# Editing a minibinder against a Ruficoccus DUF3347 protein

The starting design is a 64-residue helical minibinder that lays its second and third helices across a patch made mostly of loops. Its target is a DUF3347 domain-containing protein from Ruficoccus, or possibly one domain of it.

Target sequence: MKTKNILALGLSLLLTNLLHAGDEVLAPGFVSALVPGYLSIEKGLAADDLPAAQKGAKGFLAVMDKAPDASKGAGRADEHLSKLAQAIAGAKDLAAAREAFQGLSVGMERLITHVGVSDDSSLYLLHCPMAFDGKGASWIQDDKSVANPYYGQKMLRCGSVQKQIAGETSEMNALGRPPVFVPAR

Starting binder: MSIIEREYRRLLREFPQHRELIRNWINVMREKRREHRRNGGSEEEFERRFRRKVKKFREYLRQQ

The two are predicted to dock like this:
Amino acid sequence: MKTKNILALGLSLLLTNLLHAGDEVLAPGFVSALVPGYLSIEKGLAADDLPAAQKGAKGFLAVMDKAPDASKGAGRADEHLSKLAQAIAGAKDLAAAREAFQGLSVGMERLITHVGVSDDSSLYLLHCPMAFDGKGASWIQDDKSVANPYYGQKMLRCGSVQKQIAGETSEMNALGRPPVFVPAR
Amino acid sequence: MSIIEREYRRLLREFPQHRELIRNWINVMREKRREHRRNGGSEEEFERRFRRKVKKFREYLRQQ
Repeated sequence: MKTKNILALGLSLLLTNLLHAGDEVLAPGFVSALVPGYLSIEKGLAADDLPAAQKGAKGFLAVMDKAPDASKGAGRADEHLSKLAQAIAGAKDLAAAREAFQGLSVGMERLITHVGVSDDSSLYLLHCPMAFDGKGASWIQDDKSVANPYYGQKMLRCGSVQKQIAGETSEMNALGRPPVFVPAR
Repeated sequence: MSIIEREYRRLLREFPQHRELIRNWINVMREKRREHRRNGGSEEEFERRFRRKVKKFREYLRQQ
């Protein structure tokens, strides 16, 4: 009995520590806090406005710095997104900012779909197949009005909504209820 | 007539509802051709790549 109790207590402490370290980066409230800075970058790039995009990146980084233990170098996902936002904040031109924004958009989509958000905001994944010399690129908006951040004004309307990744993907979910948060995937 | 101008006219006939998007995309292609020429690139390579991009762009317009 006592030996098994000691082992079970030790395992419970290990699981608690692992969940705590993982949960610091994966909390829906933290993902929701990142979204405004991300959307500010998107809008700045769509407007060909590098200073606005850099300001959005600094706001994104301010949230990253306040994450539990994230400012201490915890978690690889946290570090990767911070490096991309730093690249946008320090970008010398729109091309450099847009290249980093492509990676930031991939990371944000993964956070939103795997972790979720803590509010009922609608977020949409958009894609332009012509971006980056025909390689294509995706990004996220909080509305369906296409504002391409990779082309800006040269091809602002290039893109289409691929799917809703936060809020509800339809007016009614499979249970016949209105959406209240990001669907689990 | 250049390949870009020929395809521009064809796209406008096929997709008159997308006139502004077609014009903007063609202007991007004209800029890419100028840069390709400045870098000493071959006209044949540009045209081969452009034909592939037109095919992809036409497919995109069909879906809009």

On binder helix 2, W25 rests against target M130 and M155, and V28 against target Y151 and M155. Binder E31 forms a salt bridge with target K154, while binder K32 and K53 both pair with target D133. On helix 3, binder K56, F57 and Y60 cover target P129 and M130, with K56 and Y60 hydrogen bonding to the target backbone at G134 and G159, respectively.

All structures and outcomes here are computed, not measured. Each variant edits the best design so far, called the reference, and is compared with it.

## 1. E31->K

Is E31->K a gain or a loss for binding? A large predicted loss. Binder E31 pairs with target K154, and with lysine in its place the complex cannot be modelled reliably. The likely reason is that an attraction becomes a repulsion between positive charges.

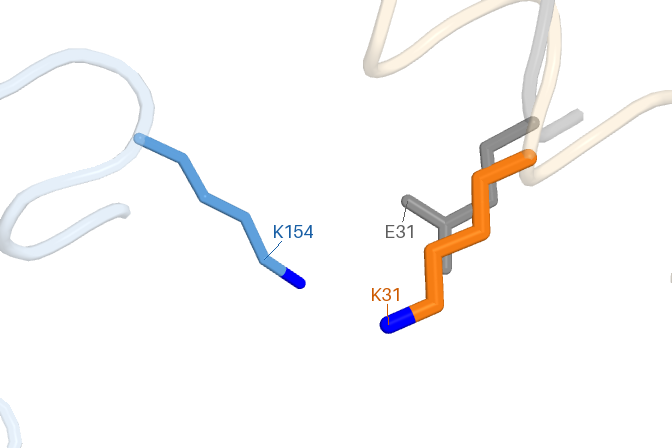
E31->K beside target K154, with the old side chain gray, the new one orange and the target blue. Only one of the repeated predictions is pictured each time, with dashes for its possible hydrogen bonds; the discussion ignores those that don't recur across predictions.

## 2. E31->K/K32->I

Does E31->K/K32->I favour or disfavour binding? It is predicted to disfavour it strongly. The edits remove the helix 2 salt bridges to target K154 and D133, and no dependable placement emerges. E31->K does that alone, so the isoleucine's effect is unknown.

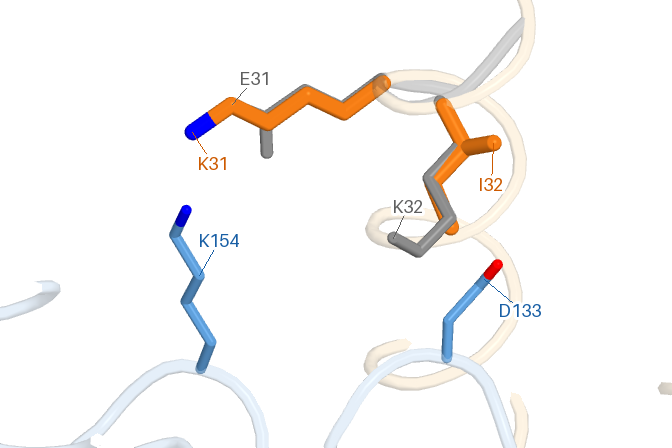
E31->K/K32->I laid onto the earlier pose, with target D133 and K154.

## 3. L21->F

Does L21->F raise binding? No, it lowers predicted binding. Binder L21 only grazes target M155 and C158, and phenylalanine meets both more fully. But the binder shifts, and its W25 loses target M130. The larger ring seems to buy local contact at the expense of the overall fit.

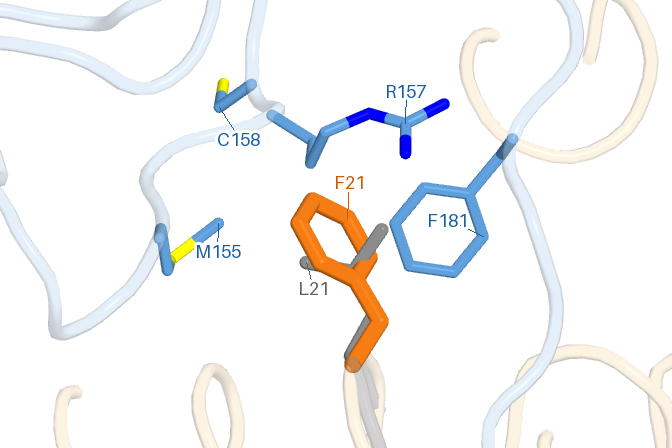
L21->F with the old binder laid onto the new pose, near target M155, R157, C158 and F181.

## 4. K32->L

If only improvements are worth keeping, does K32->L qualify? It doesn't; predicted binding falls sharply, and the binder's position becomes uncertain. Leucine cannot replace the salt bridge from binder K32 to target D133, which suggests that this pairing helps hold the starting design in place.

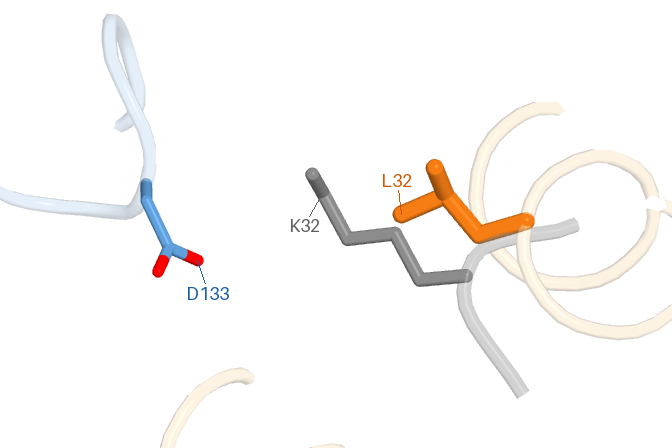
K32->L beside target D133.

## 5. N24->F

Is N24->F a win or a loss? Seemingly a heavy loss, going by the prediction. Binder N24 lightly brushes target K154 and M155, while the variant has no convincing bound arrangement. There may be too little room for a ring, though there are no new contacts to confirm it.

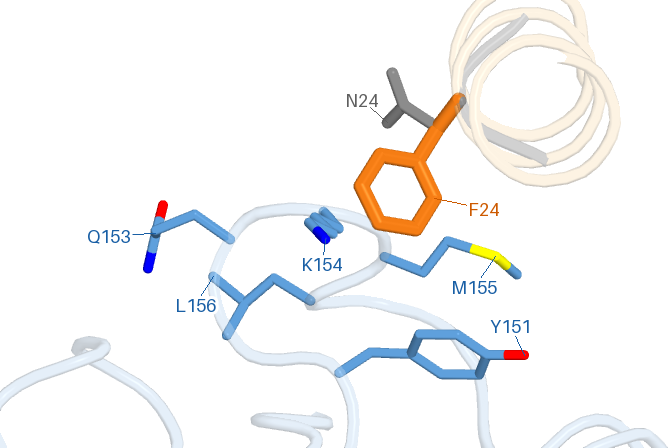
N24->F laid onto the earlier pose, with target Y151, Q153, K154, M155 and L156.

## 6. K56->I

Does K56->I help or hinder binding? It helps greatly in the prediction. Binder K56 lies against target P129 and M130 and hydrogen bonds to the G134 backbone. Isoleucine gives up that bond but nestles against all three residues, and binder Q64 gains a hydrogen bond to target S160. A compact, branched hydrocarbon probably suits this largely nonpolar surface better than a flexible, charged chain. This variant becomes the reference.

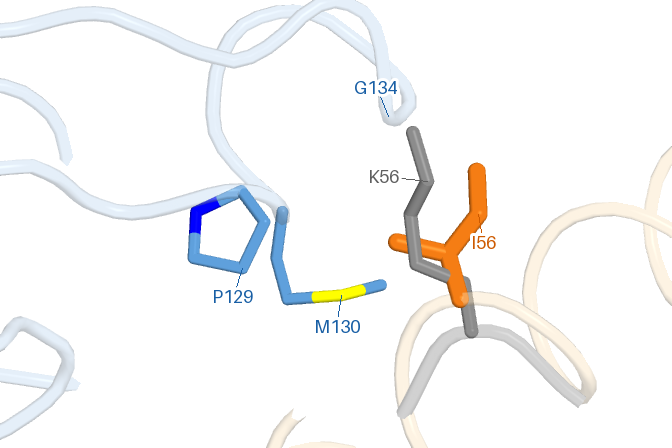
K56->I against target P129, M130 and G134.

## 7. E31->R

Does E31->R strengthen binding? No, modelled binding is much weaker. Even with I56 in the binder, replacing the partner of target K154 leaves no trustworthy complex. Arginine behaves as lysine did, consistent with a positive charge being unwelcome here.

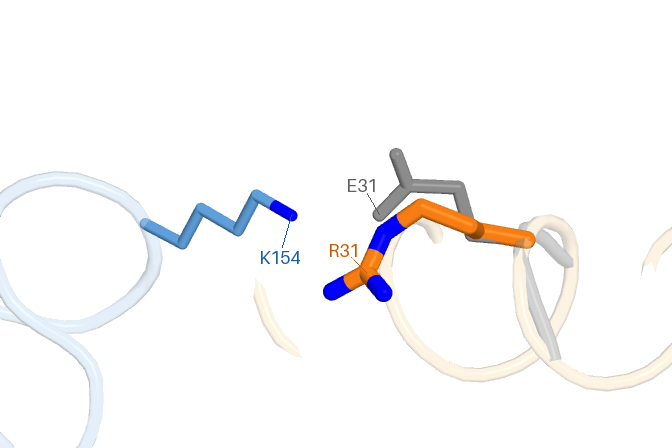
E31->R laid onto the earlier pose, with target K154.

## 8. Y60->N

Does Y60->N earn a place? It doesn't; expected binding drops steeply. In the reference, binder Y60 spans target P129, C158 and G159 and hydrogen bonds to the G159 backbone. With asparagine, the docking is unresolved. It can form hydrogen bonds too, but presumably lacks the reach and broad face of tyrosine.

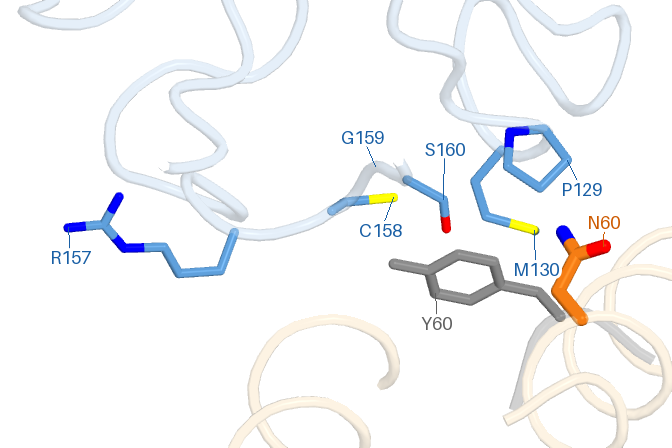
Y60->N laid onto the earlier pose, with target P129, M130, R157, C158, G159 and S160.

## 9. F57->E

Is F57->E a step forward or back? A long step back for predicted binding. Binder F57 sits against target M130, and the glutamate variant finds no reliable seat. Burying a charge against methionine is probably costly, since nothing there replaces the water it sheds.

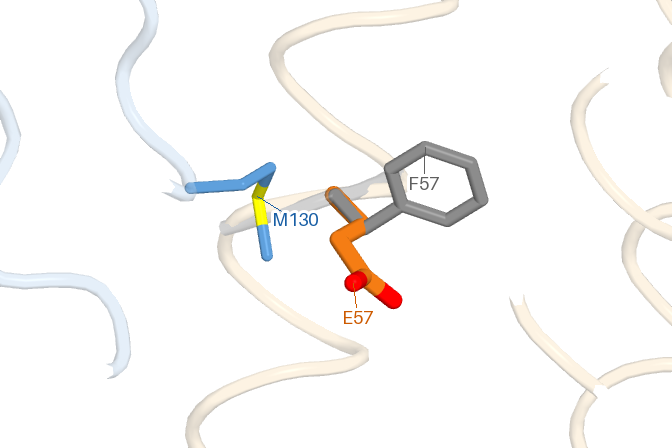
F57->E laid onto the earlier pose, with target M130.

## 10. V28->I/F57->I

Does V28->I/F57->I favour or disfavour binding? Neither, as computed. Binder I28 keeps valine's contacts with target Y151 and M155, and I57 still meets target M130. That methionine loses binder I56 but picks up Y60. Position 57 apparently can do without a ring if it stays hydrophobic, although the two edits could offset each other. The reference stands.

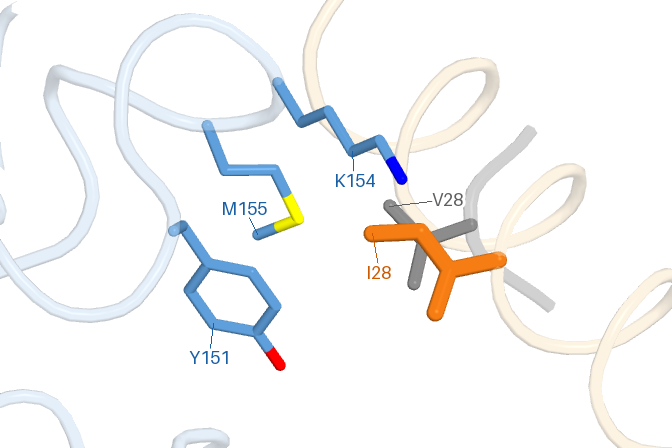
V28->I beside target Y151, K154 and M155.

## 11. K53->N/Y60->S

Does K53->N/Y60->S raise binding? No, the predicted drop is large. Binder N53 holds target D133 by a hydrogen bond in place of a salt bridge. Binder S60 touches target P129 but loses C158 and G159. Elsewhere, binder Q64 releases target S160, and binder L21 settles against target C158. Losing tyrosine is a plausible cause, given Y60->N, but the edits are not separated.

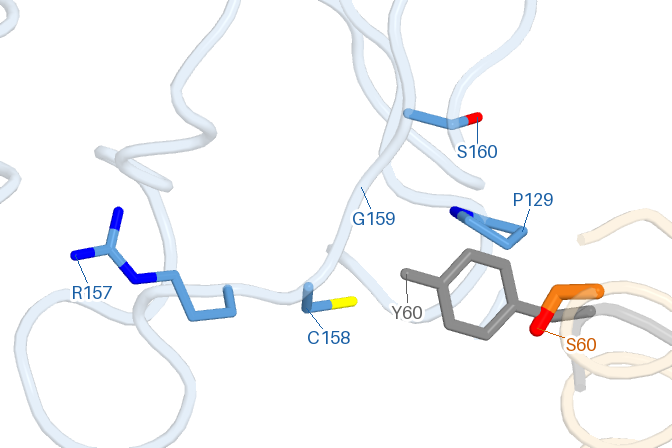
Y60->S near target P129, R157, C158, G159 and S160.

## 12. K32->L/Y60->F

Does K32->L/Y60->F make the cut? It doesn't; predicted binding goes down. Binder L32 loses the bridge to target D133 and finds no lasting partner. Binder F60 retains the ring contacts with target P129, C158 and G159, but without a hydroxyl it loses the backbone hydrogen bond. Either missing polar interaction could contribute.

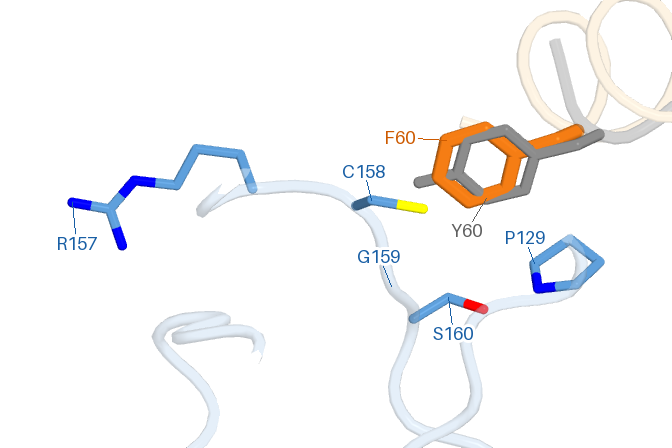
Y60->F near target P129, R157, C158, G159 and S160.

## 13. I56->M/Y60->F

Is I56->M/Y60->F a gain or a loss? A large loss in the model, with no credible binding position. Flexible methionine may fit target P129, M130 and G134 less snugly than isoleucine, while phenylalanine cannot make tyrosine's bond to target G159. Neither edit is tested alone, so the cause stays open.

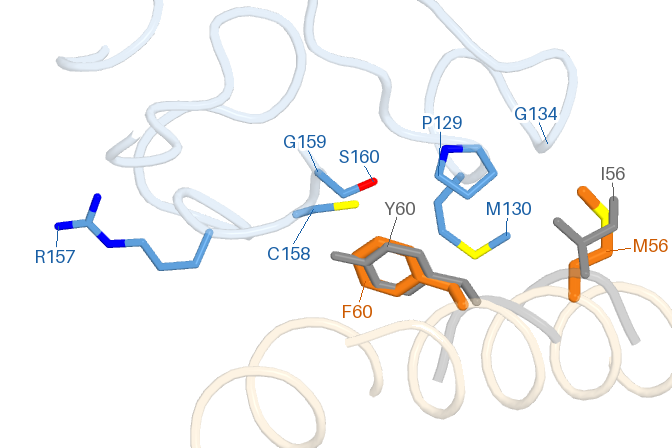
I56->M/Y60->F with target P129, M130, G134, R157, C158, G159 and S160.

## 14. K53->L

Does K53->L work for or against binding? It is predicted to favour binding. Leucine gives up binder K53's salt bridge but stays against target D133. Binder R49 and R52 now form salt bridges to that aspartate, and R52 also hydrogen bonds to its backbone. The arginines appear to take over the charge pairing, leaving position 53 to supply nonpolar contact. This is the new reference.

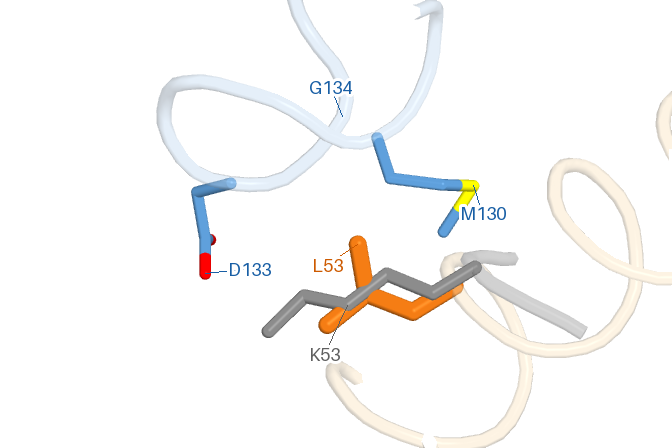
K53->L near target M130, D133 and G134.

## 15. N24->D/Q63->S

Does N24->D/Q63->S raise binding? It does, according to the prediction. Binder D24 sits more firmly against target M155 than asparagine did, and binder L21 closes onto target C158. Binder position 63 has no consistent target contact before or after. A negative charge near target K154 might help, but no salt bridge from D24 appears, and neither edit can be credited alone. Both carry forward into the reference.

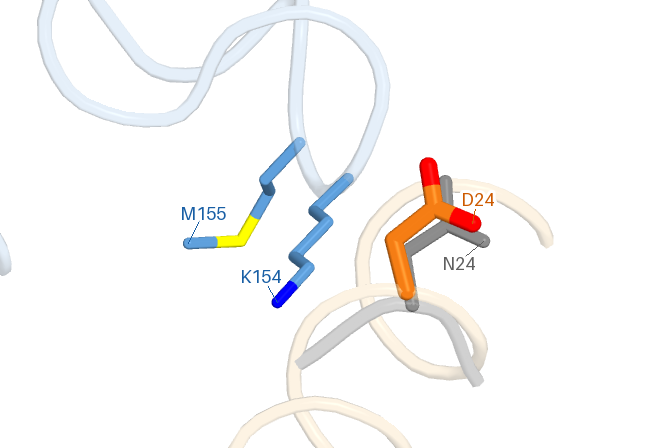
N24->D beside target K154 and M155.

## 16. L21->Y/V28->L

Is L21->Y/V28->L worth keeping? No; computed binding falls a long way. Binder Y21 keeps target M155 and C158, adds R157, and hydrogen bonds to the backbone of R157 and C158. Binder L28 touches target Y151, as valine does. However, binder D24 loses target M155 and binder Y60 loses target C158. As with L21->F, a ring at 21 may displace useful contacts, though L28 could share the blame.

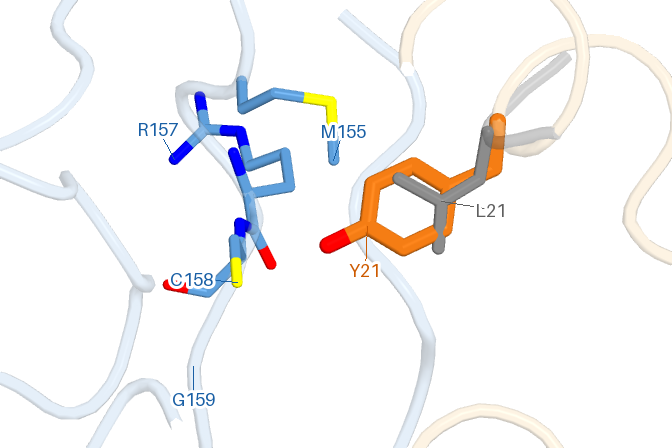
L21->Y with the old binder laid onto the new pose, near target M155, R157, C158 and G159.

## 17. Q64->D

Is Q64->D a gain or a loss? Seemingly neither; the prediction is a wash. At the binder's tip, Q64 now only skims target G159 and S160, and aspartate skims just S160. Binder E31 regains its bridge to target K154, which has lapsed in the reference, without a net benefit. The reference keeps Q64.

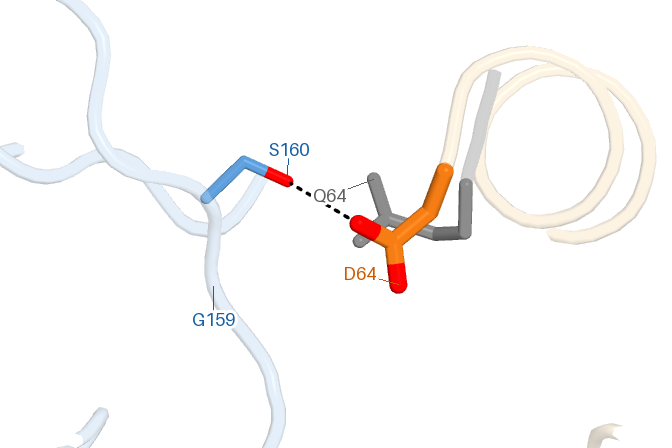
Q64->D near target G159 and S160.

## What this target wants

The best design carries N24->D/K53->L/K56->I/Q63->S. Its modelled interface is confident, and it is predicted to bind far better than the start.

Final binder: MSIIEREYRRLLREFPQHRELIRDWINVMREKRREHRRNGGSEEEFERRFRRLVKIFREYLRSQ

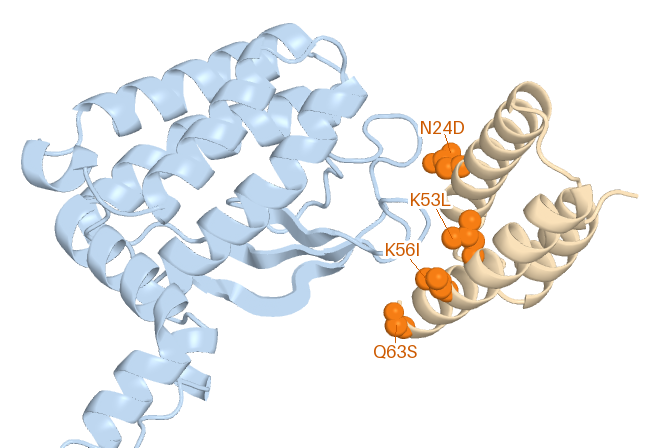
The final complex, with the target pale blue, the binder pale orange and the side chains that differ from the start as orange spheres.

The predictions favour hydrophobic cover over target P129 and M130, supplied by binder W25, L53, I56 and F57. Isoleucine at 56 is the largest single gain. Position 57 appears to accept isoleucine alongside I28, but fares badly with glutamate. Binder Y60 is best left as tyrosine, offering both a ring and a hydrogen bond to target G159; every variant replacing it fares worse.

Around target Y151, M155 and C158, the predictions favour modest side chains: binder L21, D24 and V28. Aromatic rings at 21 or 24 are best avoided, even when they add contacts.

Finally, the models favour positive partners for target D133, here binder K32, R49 and R52. Facing target K154, binder position 31 does better as glutamate than as lysine or arginine, even though its salt bridge comes and goes.